# Minibinder variants against a Chryseobacterium PepSY-like protein

The target is a putative beta-lactamase-inhibitor-like PepSY-like domain-containing protein from Chryseobacterium.

Target sequence: MKNFKKITRAFTLVFLLTAGLVFAQDRAISQNQLPKTAKTFLVTYFKNISVSSAIEDREIYGVDEYKVYLSNGSKIEFDRNGNWKEVDGEHQKLPYGFIPVPIKNYVAKSFPNTHITKIEKERWSYKAKLSNGVDLEFDKNGNFKRIDD

Starting binder sequence: MSIAERAEEFIPLLVEAKESIPFDGKDPAGKYRRLKASFKRLLEERGLPPLSKDELNAVMARVFPIFAPFSKKGEEPSDEELEAELRKVLESA

In silico complex, binder last:
Amino acid sequence: MKNFKKITRAFTLVFLLTAGLVFAQDRAISQNQLPKTAKTFLVTYFKNISVSSAIEDREIYGVDEYKVYLSNGSKIEFDRNGNWKEVDGEHQKLPYGFIPVPIKNYVAKSFPNTHITKIEKERWSYKAKLSNGVDLEFDKNGNFKRIDD
Amino acid sequence: MSIAERAEEFIPLLVEAKESIPFDGKDPAGKYRRLKASFKRLLEERGLPPLSKDELNAVMARVFPIFAPFSKKGEEPSDEELEAELRKVLESA
């Protein structure tokens, strides 16, 4: 990447390289550009909390995920289809309507006086963070596996 | 061997392990860790077949919900009461 120009050739090379880099970069989007499933999730569980920003993470094959930042400091990651992958309330209690029932029940019974502040959905597991800072792992059916130490 | 197949072996050790925690409604994660450590130690002291990390976690996942409500109430269960609850959970594993 030395030397300028022959103006036309330099622009073409820079454009192709820049276009490749831009194609792979995160892109700011409006809330209306989120997948329908993600928009429904926000209206259902976060109805009184505004979206501060939304980001579309693109890879060479297309959209990889969406990141949504809420005015209360919460962050939500959605997959390319708009299904939630991670909901991080920071230190705030999450809305519980989307949390698998076995996870809620286990936490209420086994870790009293706590609440879930973050949940991650992975292919084969869930991870939940409790208000006391403890991290828990559950299997894909919501059965408790361990405290993550 | 499955958890259910070893349930009668585990139950008396888990009943004994209740002595490792106060039933004061505090620090459920610390209680989980102490019960787990006590149970593992008792298996070793009694010369019983050890549990892998995953097997130990699977036993604890099933039995800890029994202990935590007693601690929340501040009421230590009797040995007989705890044994009965443990049998229900472990024999259905």

Every structure and binding outcome described here is a computational prediction, not a measurement.

Variant 1. Arginine in place of Lys72, in the binder's third helix, is predicted to leave the binder less able to bind. Both side chains rest against the target's Pro112, so the bulkier positive group gains no new partner. Elsewhere, binder Asn57 loses its packing against target Arg146, which may contribute. The starting design remains the parent sequence.

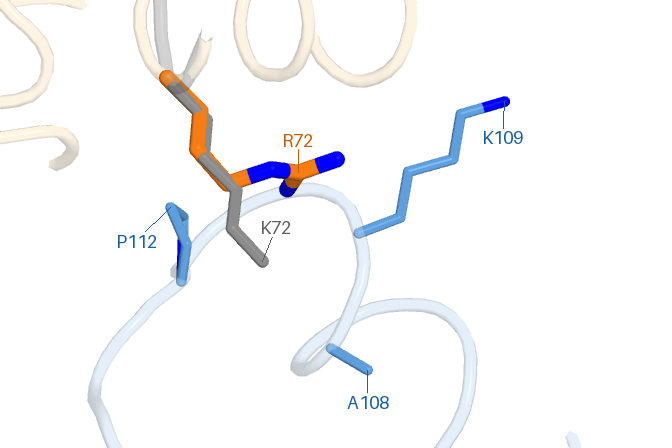
Arginine (orange) in place of Lys72 (gray), with target residues Ala108, Lys109 and Pro112 in blue. Throughout, dashed lines are the polar contacts of just the one model drawn; only those that persist from model to model count as bonds in the text.

Variant 2. With glutamine in place of Lys72, predicted affinity is higher than that of the parent sequence. Glutamine keeps the contact with target Pro112 and adds a hydrogen bond to Asn113 in the same loop. A neutral amide seems to suit this polar neighbor better than either long, positive side chain. Gln72 is carried forward.

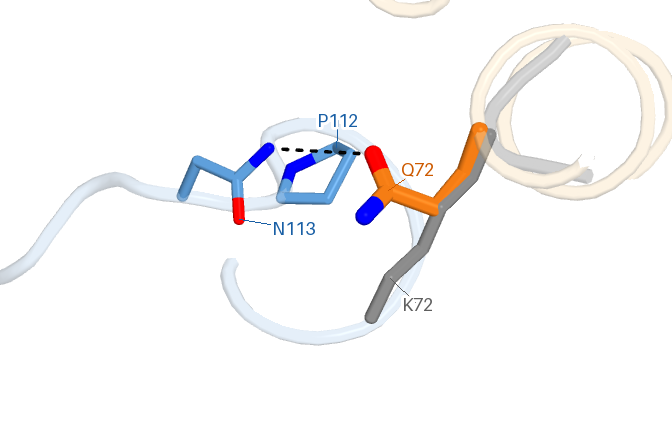
Glutamine in place of Lys72, with target Pro112 and Asn113.

Variant 3. Glutamate in place of Ala29, in the second helix, severely compromises predicted affinity. Alanine sits against target Val134, and glutamate reaches both Val134 and Ile147. These are hydrophobic residues with nothing to offer a carboxylate, so the cost of shielding a charge from water probably outweighs the extra contact. Ala29 stays.

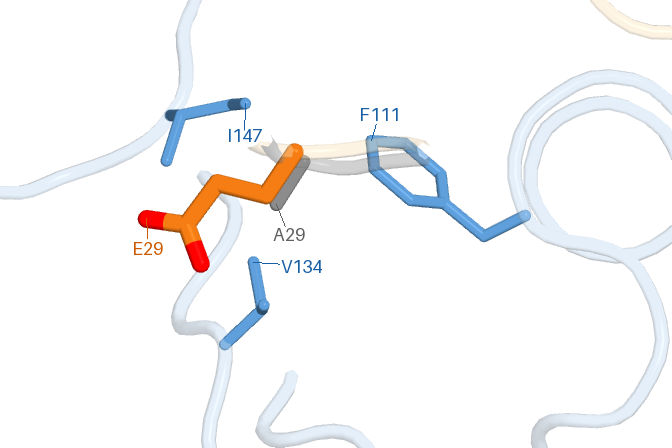
Glutamate in place of Ala29, with target Phe111, Val134 and Ile147.

Variant 4. Carrying valine in place of Phe64, the design is expected to be a much weaker binder. The phenylalanine ring, on the third helix, lies against target Ser110 and Phe111. With valine, the binder cannot be placed reliably on the target, plausibly because the short, branched side chain leaves that space unfilled. Phe64 is retained.

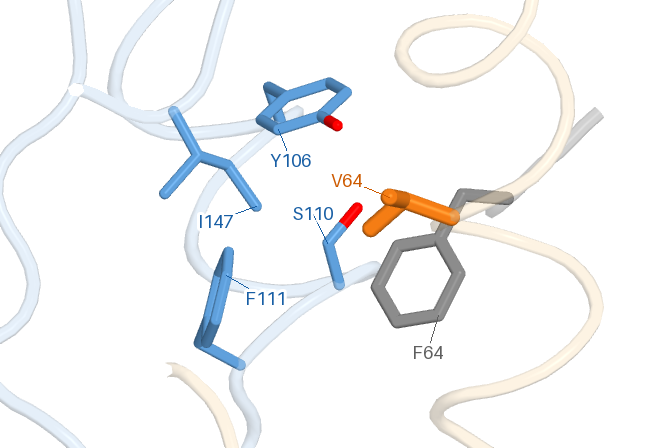
Valine in place of Phe64, with target Tyr106, Ser110, Phe111 and Ile147.

Variant 5. Glutamate in place of Arg33, in the second helix, sharply reduces predicted binding. Arginine forms a salt bridge with target Asp149 in the starting design, although in the current parent sequence it only grazes Asp149 and Ile147. Glutamate keeps just the faint Ile147 contact. Putting a negative charge near Asp149 is a likely cause, and the mutation is dropped.

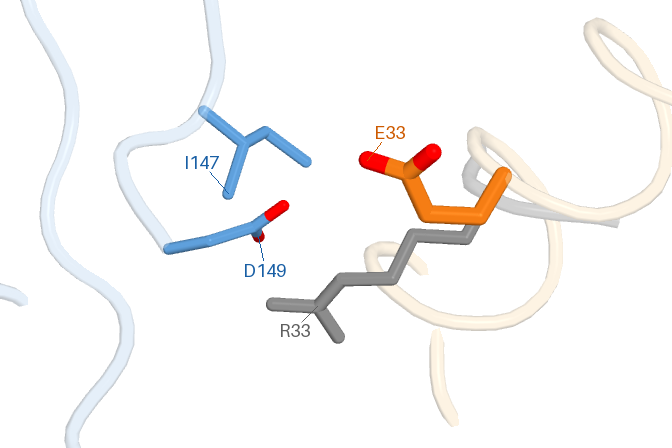
Glutamate in place of Arg33, with target Ile147 and Asp149.

Variant 6. Isoleucine in place of Pro65 leaves the binder's modelled hold on the target far looser. The proline nestles against Tyr106 and Lys109 on a target helix, whereas the isoleucine variant has no dependable bound arrangement. Proline's compact ring, or the shape it imposes on the binder's third helix, may be needed for the fit. Pro65 stays.

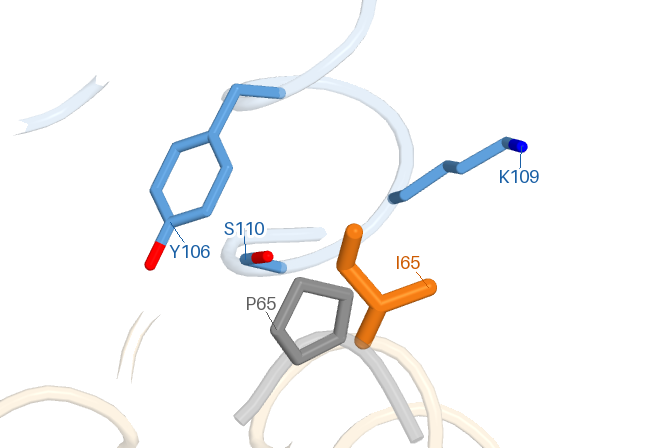
Isoleucine in place of Pro65, with target Tyr106, Lys109 and Ser110.

Variant 7. Aspartate in place of Asn57, in the third helix, is predicted to make the binder better able to bind. Asparagine only brushes Lys145 and Arg146 on a target strand. Aspartate is nearly the same size but negatively charged, and it forms a salt bridge with Arg146, the likely source of the gain. Asp57 joins Gln72 in the parent sequence.

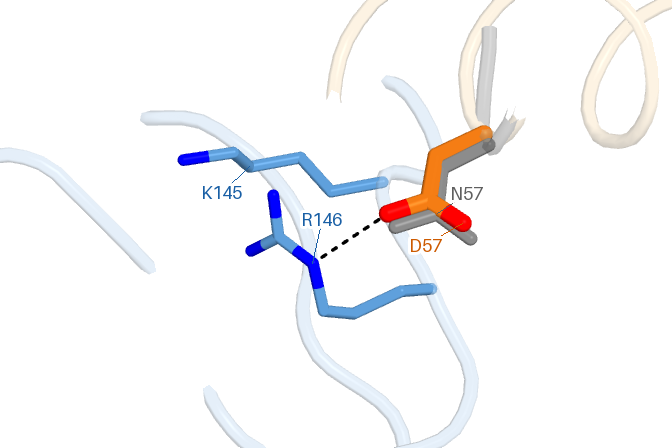
Aspartate in place of Asn57, with target Lys145 and Arg146.

Variant 8. With glutamate in place of Tyr32, predicted affinity is far lower. The tyrosine projects from the second helix onto target Phe144 and Ile147, and without it no convincing complex emerges. A smaller, charged side chain is presumably a poor substitute for an aromatic ring on this hydrophobic surface. Tyr32 is kept.

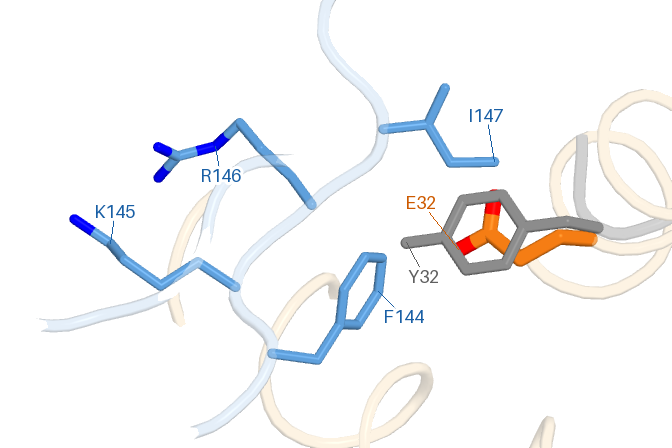
Glutamate in place of Tyr32, with target Phe144, Lys145, Arg146 and Ile147.

Variant 9. Serine in place of Pro28, in the second helix, improves predicted affinity. Like proline, serine lies against target Phe111, but it also makes a hydrogen bond to the backbone of Ser110. A small polar residue apparently satisfies an available backbone group without giving up the packing. Ser28 is carried forward with Asp57 and Gln72.

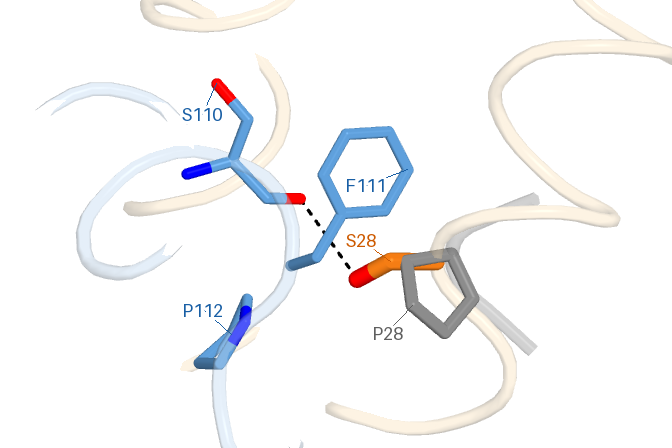
Serine in place of Pro28, with target Ser110, Phe111 and Pro112.

Variant 10. Carrying phenylalanine in place of Pro69, in the third helix, the design is expected to bind about as well as the parent sequence. Proline touches target Lys109, while the aromatic ring finds no consistent partner. Binder Pro65 also loses its Lys109 contact, and binder Gln72 its hydrogen bond to Asn113. The contacts do not explain why these losses cost so little. Pro69 stays.

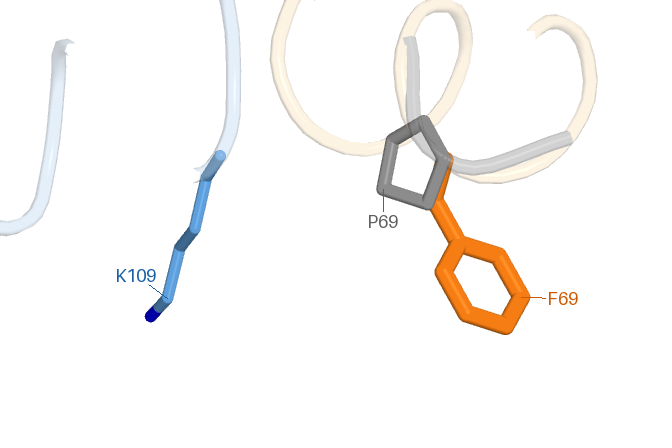
Phenylalanine in place of Pro69, with target Lys109.

Variant 11. Arginine in place of Lys53, in the third helix, does essentially nothing to predicted binding. Lysine puts a positive charge close to target Arg146. Arginine adds some packing against that residue but preserves the like-charge pairing, which may be why there is no clear gain. The parent sequence is unchanged.

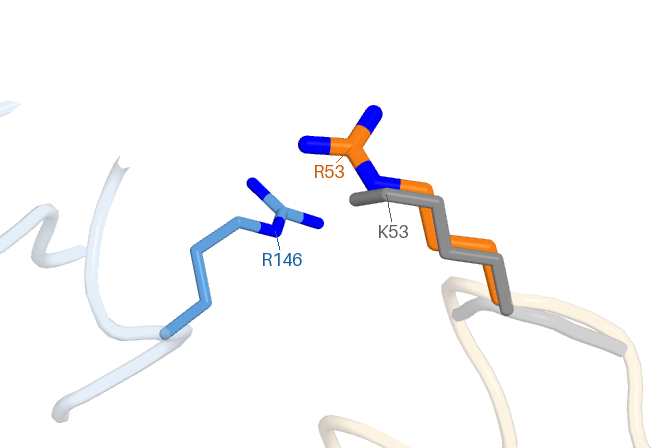
Arginine in place of Lys53, with target Arg146.

Variant 12. Tyrosine in place of Arg33 leaves the modelled hold much looser. In this parent sequence, arginine forms a salt bridge with target Asp149. Tyrosine trades it for packing on Ile147, and binder Asp27 gains a hydrogen bond to target Asn132, but these evidently do not compensate. Together with the glutamate variant, this suggests that the positive charge matters. Arg33 stays.

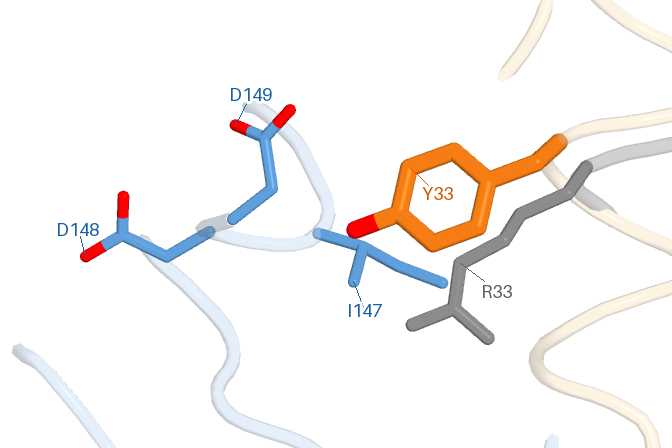
Tyrosine in place of Arg33, with target Ile147, Asp148 and Asp149.

Variant 13. Tryptophan in place of Ala29 is predicted to leave the binder far less able to bind. Alanine's methyl group fits against target Val134, whereas the tryptophan variant settles into no trustworthy binding position. Since both a charged and a hydrophobic larger residue fare badly here, limited room is a likely common cause. Ala29 is retained.

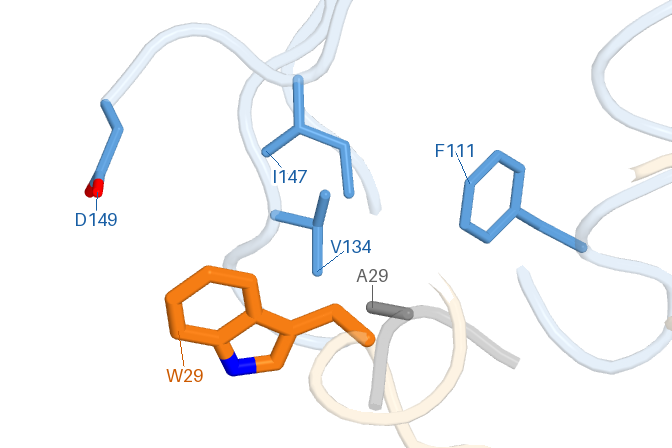
Tryptophan in place of Ala29, with target Phe111, Val134, Ile147 and Asp149.

Variant 14. With serine in place of Asp57, predicted affinity is lower. Aspartate packs against target Arg146 and pairs with its charge, while serine makes only glancing contact with Lys145 and Arg146, much as asparagine does. Both neutral residues trail aspartate, supporting a role for the negative charge. Asp57 stays.

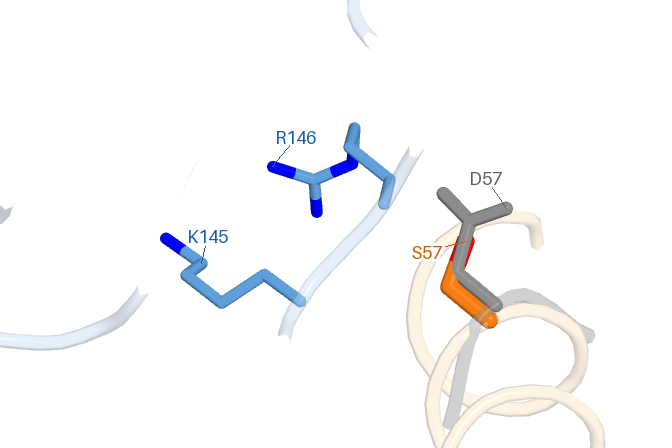
Serine in place of Asp57, with target Lys145 and Arg146.

Variant 15. Asparagine in place of Gly25, in a binder loop, compromises predicted affinity. Glycine skims target Asn113, and asparagine skims both Pro112 and Asn113. Meanwhile, binder Pro69 loses its contact with target Lys109, and binder Gln72 its bond to Asn113. The added side chain may disturb this region, though variant 10 tolerates similar losses, so the cause is uncertain. Gly25 is kept.

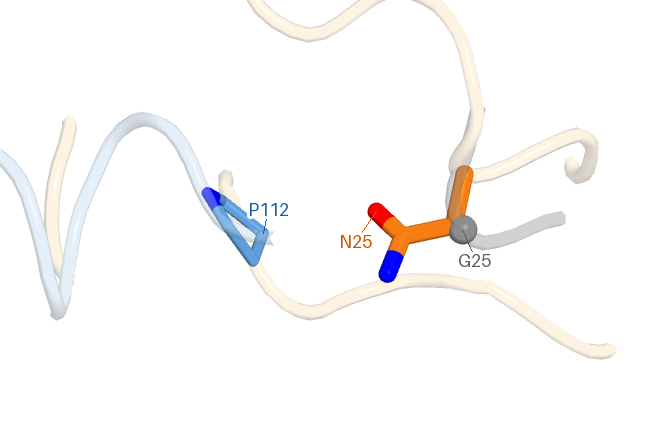
Asparagine in place of Gly25, with target Pro112.

Variant 16. Carrying glutamate in place of Gln72, the design is expected to bind much like the parent sequence. Both residues pack against target Pro112 and hydrogen-bond to Asn113. Their shared length and ability to accept a hydrogen bond seem to count for more than the difference in charge. Gln72 stays.

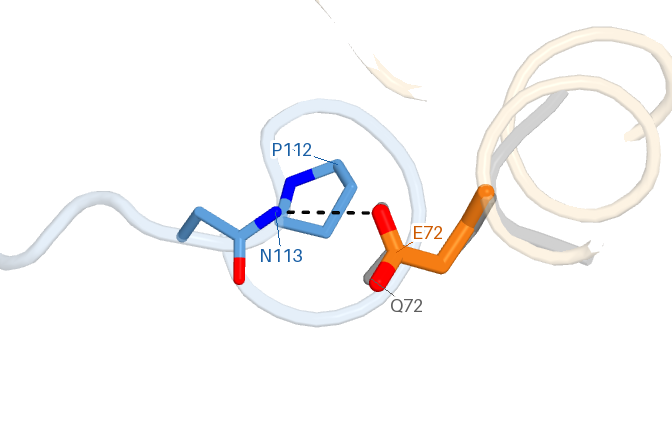
Glutamate in place of Gln72, with target Pro112 and Asn113.

The best design overall is variant 9, with serine in place of Pro28, aspartate in place of Asn57 and glutamine in place of Lys72. It is predicted to bind far better than the starting design, and its interface is modelled with confidence.

Final binder sequence: MSIAERAEEFIPLLVEAKESIPFDGKDSAGKYRRLKASFKRLLEERGLPPLSKDELDAVMARVFPIFAPFSQKGEEPSDEELEAELRKVLESA

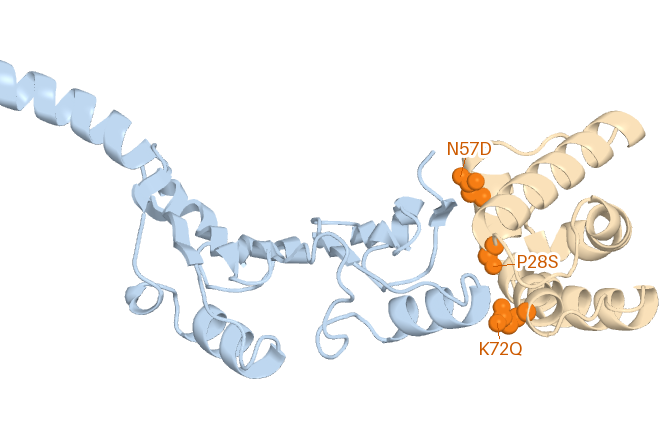
The whole final complex, with the target in pale blue, the binder in pale orange and the side chains that differ from the start as orange spheres.

Against this target, the predictions favor a closely fitted, largely hydrophobic center. Binder Tyr32 covers target Phe144 and Ile147, and binder Phe64 covers Ser110 and Phe111, so both positions appear to need aromatic bulk. Position 29 favors a small side chain against Val134, and position 65 favors proline against Tyr106 and Lys109. Binder Ala61 and Ala68 also contact the target but are untested.

Around that center, the predictions favor matched polar partners: arginine at binder position 33 for target Asp149, and aspartate at 57 for Arg146, which also pairs with binder Asp54. Serine at 28 bonds to the Ser110 backbone, and glutamine or glutamate at 72 bonds to Asn113. Positions 53 and 69 each tolerate the one substitution tried.

The changes to avoid, on these predictions, are enlarging Ala29, replacing the rings at 32, 64 or 65 with the side chains tried here, removing the complementary charge at 33 or 57, and putting a long positive residue at 72 or asparagine at 25. Extra contact alone brings no dependable gain, and all three retained mutations add a hydrogen bond or salt bridge while staying in touch with an existing neighbor on the target.